# Fitting a minibinder to a cupin domain

The surface covered by the binder includes a strand near the target's carboxyl terminus, a second strand and the loop leading into it, and a nearby acidic patch. Exposed backbone offers hydrogen bonds, while proline, valine and aromatic side chains offer nonpolar contact. The target is a cupin domain-containing protein from Planctomycetales, and the binder has 88 residues. All structures and outcomes here are computed, so they are plausible but untested by experiment.

Target sequence: MAATAALGFSASSASANPSADPSAPLDAQALEHLVVSVDDVPTAQFEWGTLKWMLSADQSPGAEQTLGICQIFPGKINPLHYHPNCEEILYMIAGRGRHRLGDESVELTPGMAIRIPQNVHHNLENIGWETILCLVSFSTGDRKMVHVQ

Starting binder: MKKLKNKRKKWIYVQIFIEKDGETLVQLFLFPVKKKSNKLSKKAKKRVKREFKEAKEEYKDDEDVKITMVMSKTPIDASDIKKKEVVF

At the outset, the binder's second strand pairs with the target's backbone, Thr24 with His147 and Val26 with Met145. Each variant makes one or more replacements in the binder and is compared with the current lead, the best design so far.

## The paired strand and the amino-terminal region

Problem: Does Val26→Ile weaken the predicted interaction between binder and target?

Solution: No, the modelled interaction tightens, and this variant becomes the current lead. Isoleucine keeps the backbone hydrogen bond to the target's Met145 and adds side-chain contact with it. Both valine and isoleucine suit a strand, so the extra carbon probably adds nonpolar contact without disturbing the pairing.

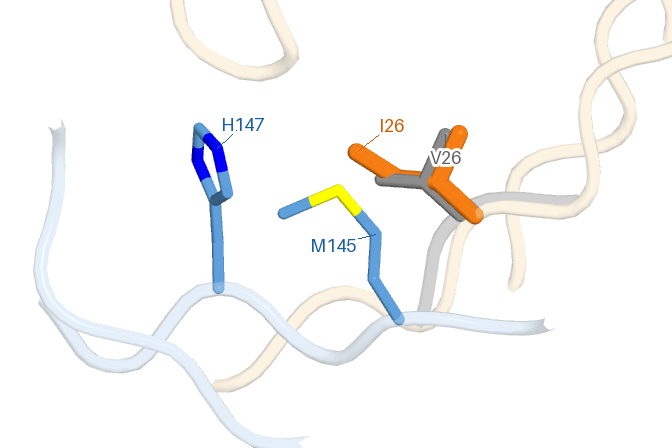
Val26→Ile beside the target's Met145 and His147, with the old side chain gray, the new one orange and target residues blue. Each close-up shows one of several predicted models, with close polar atoms joined by dashes; the text counts only contacts that most of the models share.

Problem: Is predicted binding lower or higher after Trp11→Phe?

Solution: Lower, so tryptophan stays. In the binder's first strand, it rests against the target's Val41 and Pro42 and hydrogen-bonds to the backbone of Asp40. Phenylalanine retains only Pro42. Its smaller ring lacks an NH donor, which likely explains the loss.

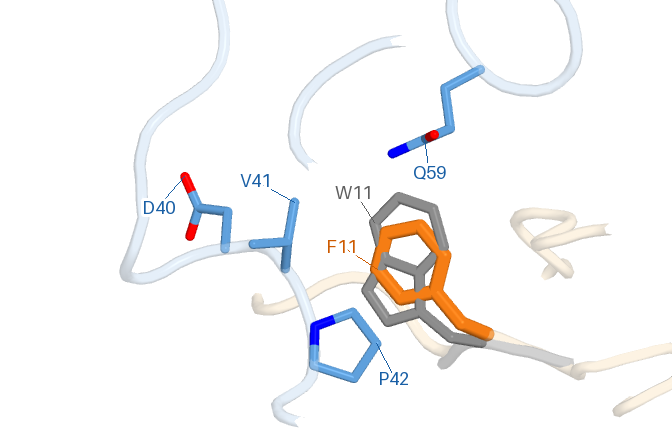
Trp11→Phe with the target's Asp40, Val41, Pro42 and Gln59.

Problem: Is Asn6→Phe a gain-of-affinity replacement in the model?

Solution: No, predicted affinity is essentially unchanged, and it is not kept. This loop asparagine only grazes the target's Asp40, whereas phenylalanine lies against both Val35 and Asp40. The added contact brings no evident benefit, perhaps because a carboxylate is a poor partner for a nonpolar ring.

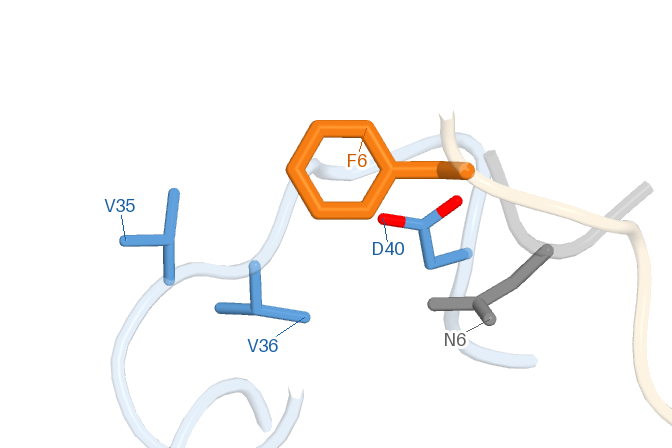
Asn6→Phe near the target's Val35, Val36 and Asp40, with the old binder laid onto the new pose.

## The second strand and the flanking loops

Problem: Please excuse the basic question, but what does Gly22→Lys + Glu23→Lys + Leu28→Pro + Phe29→Met do to predicted affinity?

Solution: It reduces it greatly, and the binder has no reliable placement. The lead stands. Its Glu23 hydrogen-bonds to the target's Tyr82 and touches Val146, and lysine reverses that residue's charge. Proline at 28 removes a backbone NH and could distort the strand. Either is a plausible cause, but this variant cannot separate them.

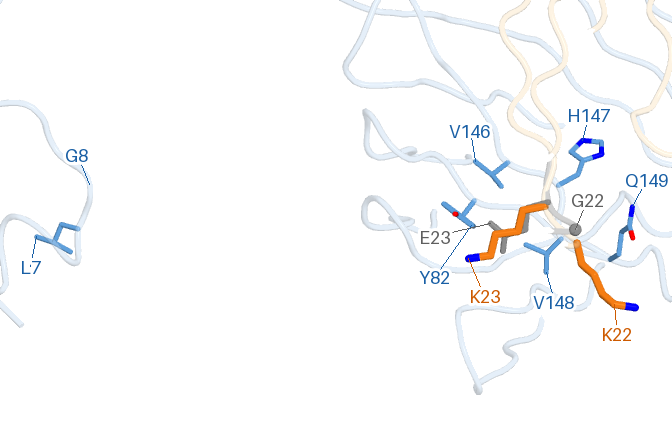
Glu23→Lys and Gly22→Lys near the target's Tyr82 and Val146 through Gln149.

Problem: Does Ile18→Leu + Asp77→His weaken the modelled interaction?

Solution: Yes, the prediction is weaker, and both are dropped. Position 18, in the first strand, makes no lasting target contact in either form. Loop residue 77 goes from none to brushing the target's Pro79 and His147, and the binder's Leu25 gains contact with Pro84. These contacts do not explain the decline.

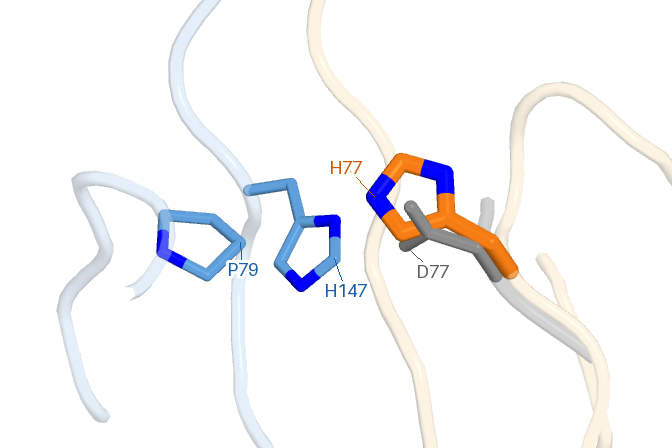
Asp77→His beside the target's Pro79 and His147.

Problem: Is computed binding lower or higher after Gly22→Tyr + Glu23→Val + Leu25→Val + Ile26→Met?

Solution: Much lower, with no dependable binding arrangement, so the lead is retained. Valine at 23 cannot make glutamate's hydrogen bond to the target's Tyr82. Valine at 25 has less reach toward Val146, and methionine at 26 puts a flexible chain beside Met145. Together these changes may undermine the strand pairing.

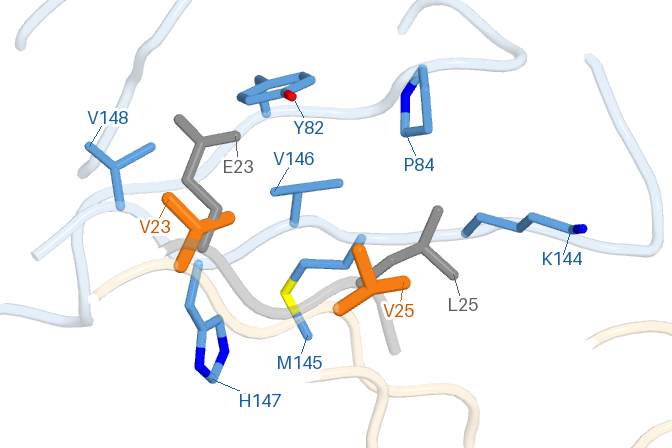
Glu23→Val and Leu25→Val with the target's Tyr82, Pro84 and Lys144 through Val148.

Problem: Is Leu4→Thr + Tyr13→His + Glu23→Gly + Leu25→Ala predicted to be a gain-of-affinity combination?

Solution: No, predicted affinity falls sharply, the binder's position becomes uncertain, and the variant is discarded. In the lead, Leu4 meets the target's Val35, Tyr13 meets Pro42, and Glu23 and Leu25 both meet Val146. Every replacement is smaller or more polar, so contact probably erodes in several places. Glycine also favors strands poorly.

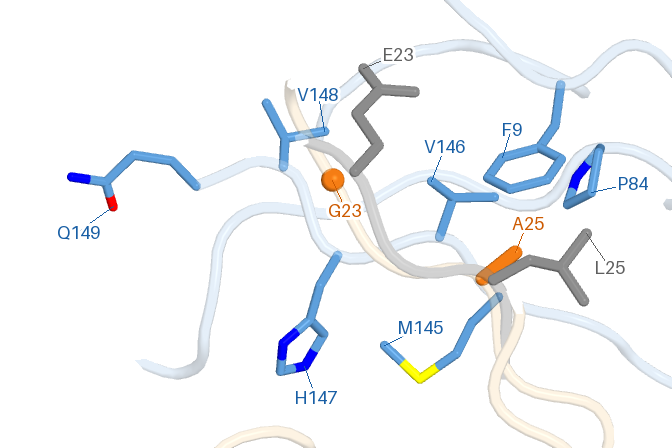
Leu25→Ala and Glu23→Gly near the target's Pro84 and Met145 through Gln149, with the variant laid onto the earlier design's pose.

## The surface around the target's Pro42, Gln45 and Asp58

Problem: What does Arg8→Asn + Thr74→Asn do to computed affinity?

Solution: It raises it, and both pass into the current lead. Neither loop position previously holds a steady target contact, and position 8 still does not. Asn74, however, settles against the target's Gln45 and hydrogen-bonds to its backbone. A short amide suits exposed backbone, making this the likelier explanation, although neither replacement is tested alone.

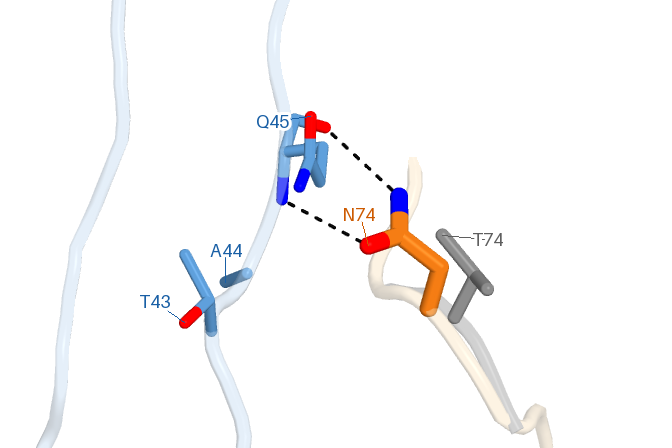
Thr74→Asn beside the target's Thr43, Ala44 and Gln45.

Problem: Does Tyr13→Trp + Gln27→His + Leu30→Ala + Asp77→Leu weaken the predicted interaction?

Solution: Yes, it does, and the lead stays. Trp13 adds the target's Thr43 to its contacts and Leu77 reaches Phe46, but His27 lets go of Lys144. Ala30 scarcely reaches Pro42, and leucine's backbone hydrogen bond to Asp58 is gone. The binder's Arg47 also loses its salt bridge to the target's Asp142. The losses apparently outweigh the gains.

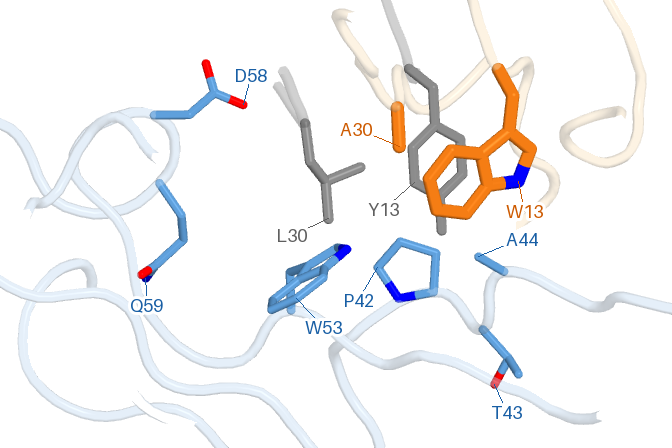
Tyr13→Trp and Leu30→Ala with the target's Pro42, Thr43, Ala44, Trp53, Asp58 and Gln59.

Problem: Is modelled binding lower or higher after Phe29→Met?

Solution: Neither; it is essentially the same, so phenylalanine remains. Its ring lies against the target's Asp58, which methionine only skims. The binder's Leu25 and Gln27 also slip away from Lys144. These contacts seem to contribute little, as might be expected where nonpolar groups meet charged residues.

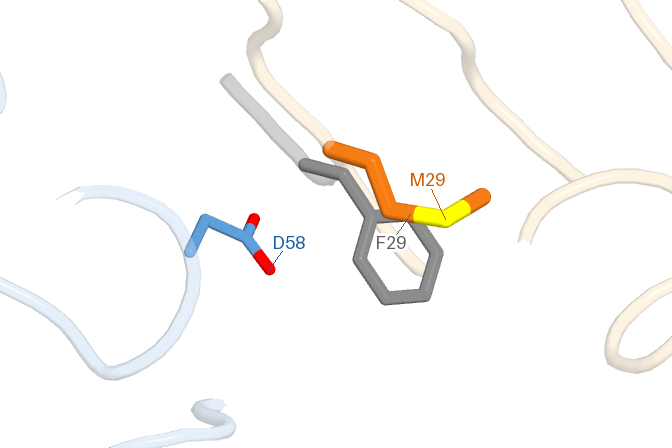
Phe29→Met beside the target's Asp58.

## The carboxyl-terminal strand of the target and its neighbors

Problem: Is Glu23→Gln + Pro75→Phe a gain-of-affinity pair in the model?

Solution: No, it greatly reduces predicted affinity and is set aside. Gln23 keeps the target's Val146 but loses Tyr82, hydrogen bond included; a neutral amide is generally a weaker acceptor than a carboxylate. Phe75 still touches Ala44 and Phe46, as proline does, but the neighboring binder residue Asn74 loses Gln45. Removing proline may loosen that loop, so either replacement could be responsible.

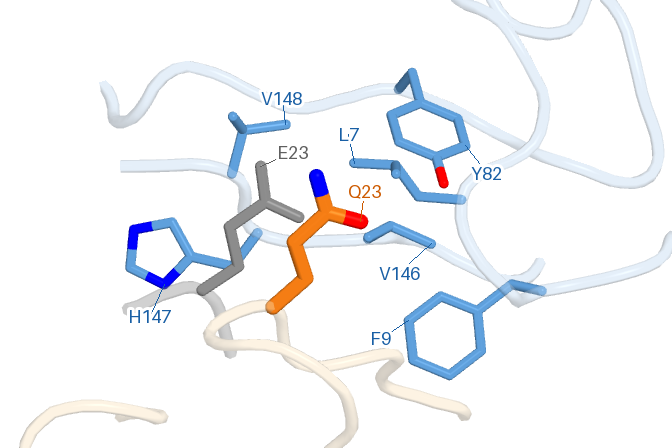
Glu23→Gln with the target's Leu7, Phe9, Tyr82 and Val146 through Val148.

Problem: What does Gly22→Lys + Leu28→Glu + Phe29→Met + Ser79→Gly do to predicted affinity?

Solution: It raises it, and all four enter the current lead. Lys22 forms a backbone hydrogen bond with the target's Gln149, apparently extending the strand pairing. Glu28 and Met29 make only glancing contacts, and Gly79 makes no steady one. Elsewhere, the binder's Asp77 hydrogen-bonds to the target's Trp48, and both Asp77 and Ile26 meet His147, although the salt bridge from Arg47 to Asp142 disappears.

Credit cannot be assigned to one replacement. Still, Lys22 and Met29 are tolerated here, which points to Lys23 or Pro28 as the trouble in the earlier variant containing them.

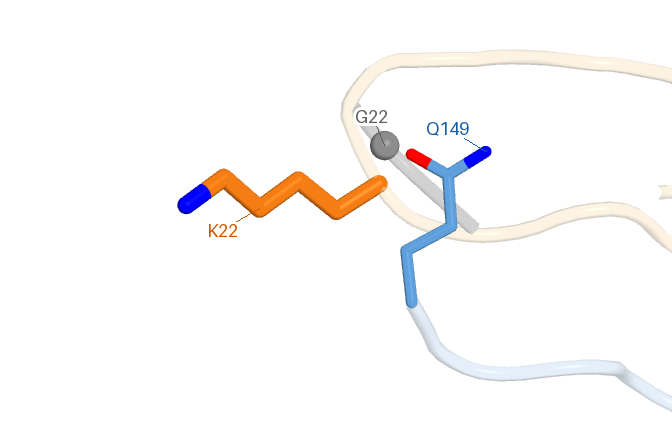
Gly22→Lys beside the target's Gln149.

Problem: Does Lys22→Glu + Glu23→Asp + Leu25→Ile + Ala78→Thr weaken the computed interaction?

Solution: Yes, it weakens it, and none is kept. Glu22 touches the target's Gln149 without the backbone hydrogen bond. Asp23 retains the charge but loses Tyr82, probably because it is too short. Ile25 and Thr78 preserve contact with Val146 and His147 respectively, while the binder's Asp77 loses Trp48 and His147. New polar bonds to the target's Asp142 evidently do not compensate.

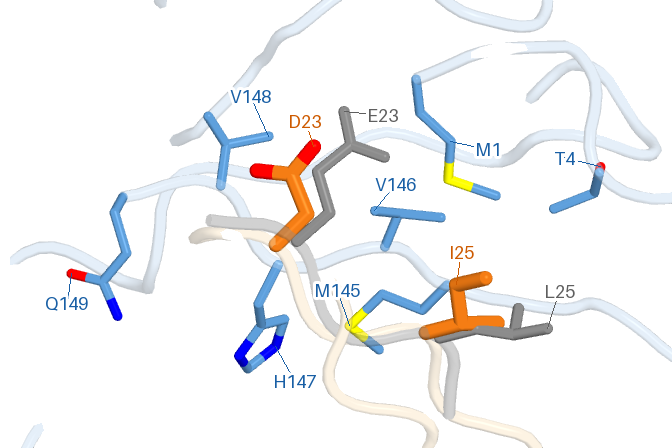
Glu23→Asp and Leu25→Ile near the target's Met1, Thr4 and Met145 through Gln149.

## The binder's strands and outer loops

Problem: Is predicted binding lower or higher after Tyr13→Phe + Gln27→Asn?

Solution: Neither; it is about the same, and the lead is unchanged. Phe13 gives up tyrosine's contact with the target's Pro42, and position 27 remains only loosely near Lys144. The binder's Leu30 gains contact with Asp58 and Gln59. Either the changes offset each other or these contacts matter little.

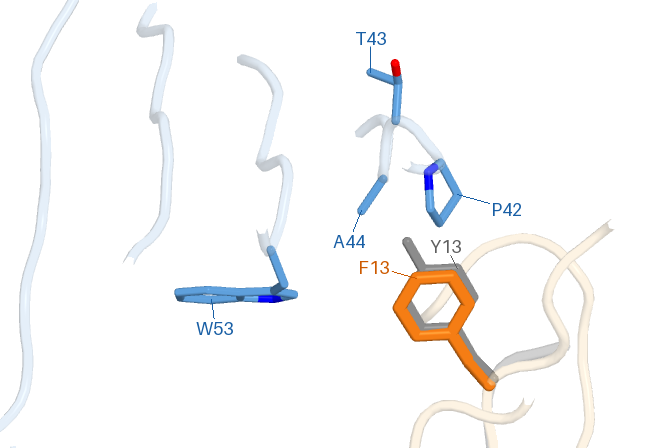
Tyr13→Phe with the target's Pro42, Thr43, Ala44 and Trp53.

Problem: Is Thr24→Ser + Ile26→Val + Pro75→Ala + Ile76→Gln a predicted gain-of-affinity combination?

Solution: No, it reduces modelled affinity and is not adopted. Ser24 and Val26 preserve their backbone hydrogen bonds, but Val26 no longer reaches the target's His147. Ala75 keeps Phe46 and loses Ala44, while position 76 stays peripheral. Thinner nonpolar contact is a reasonable explanation, consistent with the earlier preference for isoleucine at 26.

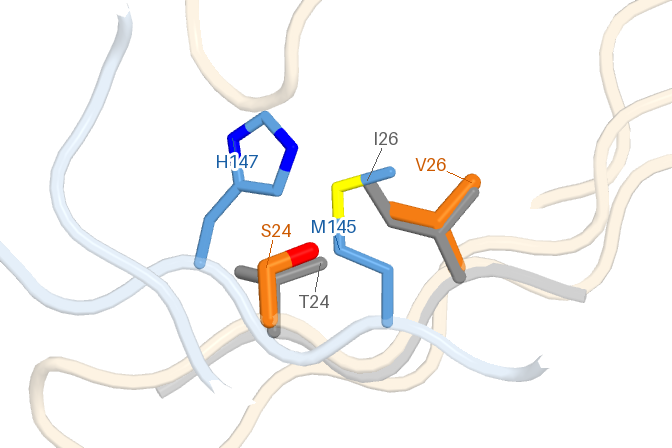
Thr24→Ser and Ile26→Val beside the target's Met145 and His147.

Problem: What does Ile26→Val + Arg47→Ile + Asn74→Arg + Asp77→Glu do to modelled affinity?

Solution: It reduces it, so the lead holds. Isoleucine at helix position 47 cannot form arginine's salt bridge with the target's Asp58, and Arg74 loses the hydrogen bond to Gln45. Glu77 keeps Trp48 and Phe46, but both it and Val26 lose His147. Any of these losses could contribute.

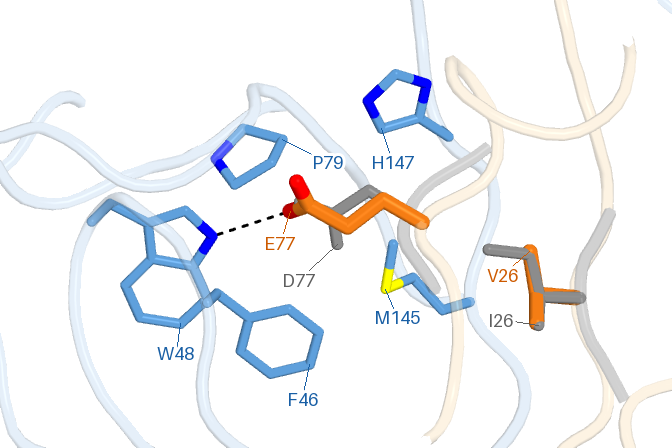
Asp77→Glu and Ile26→Val with the target's Phe46, Trp48, Pro79, Met145 and His147.

Problem: Does Leu4→Tyr + Lys22→Arg + Glu28→Tyr + Ala78→Trp weaken the predicted interaction?

Solution: Yes, severely, and the variant is dropped. Tyr4 adds hydrogen bonds to the target's Ser37 and Asp40, Tyr28 meets Trp53, and Arg22 keeps the bond to Gln149. Yet the binder shifts: Trp78 loses alanine's contact with the target's His147, Asn74 leaves Gln45, and Pro75 leaves Phe46. The larger rings may gain local contact at the expense of the overall fit.

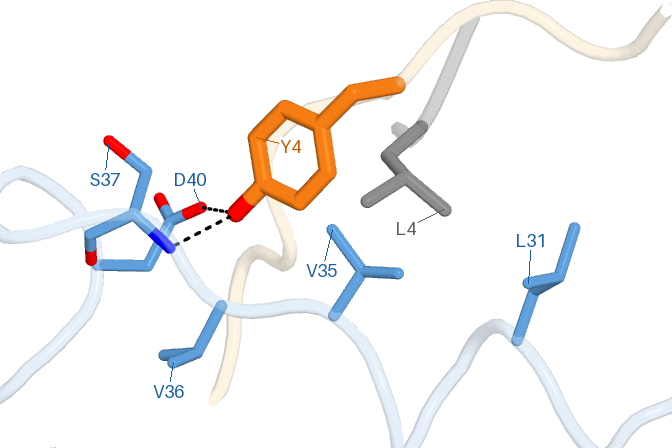
Leu4→Tyr near the target's Leu31, Val35, Val36, Ser37 and Asp40.

## What this target wants from a binder

The best design carries Arg8→Asn + Gly22→Lys + Val26→Ile + Leu28→Glu + Phe29→Met + Thr74→Asn + Ser79→Gly. It is predicted to bind far better than the starting design, with a confidently modelled interface.

Final binder: MKKLKNKNKKWIYVQIFIEKDKETLIQEMLFPVKKKSNKLSKKAKKRVKREFKEAKEEYKDDEDVKITMVMSKNPIDAGDIKKKEVVF

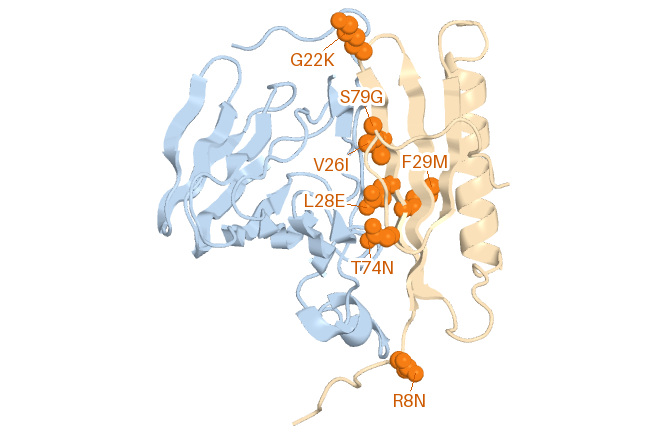
The final complex, with the target pale blue, the binder pale orange and side chains that differ from the start shown as orange spheres.

The predictions favor backbone pairing from binder positions 22, 24 and 26 to the target's Gln149, His147 and Met145. Along that strand, they favor isoleucine over valine at 26, a nonpolar residue at 25 against Val146, and glutamate at 23 reaching Tyr82. Every variant that replaces Glu23 fares worse, though always alongside other changes.

Near the target's Asp40 and Pro42, the model prefers tryptophan to phenylalanine at 11, probably for its size and hydrogen-bond donor. With less direct evidence, it favors Leu30 against Pro42 and a positive Arg47 opposite Asp58. In the binder's later loop, it favors a short amide at 74 for the target's Gln45, proline at 75 against Ala44 and Phe46, a carboxylate at 77 for Trp48, and a small residue at 78 beside His147.

The predictions argue against proline within the second strand, shrinking the side chains that face the target, and adding several bulky rings at once. Phenylalanine at 6 or 29 offers no clear advantage, and extra contact is a poor trade when it displaces the hydrogen bonds that appear to position the binder.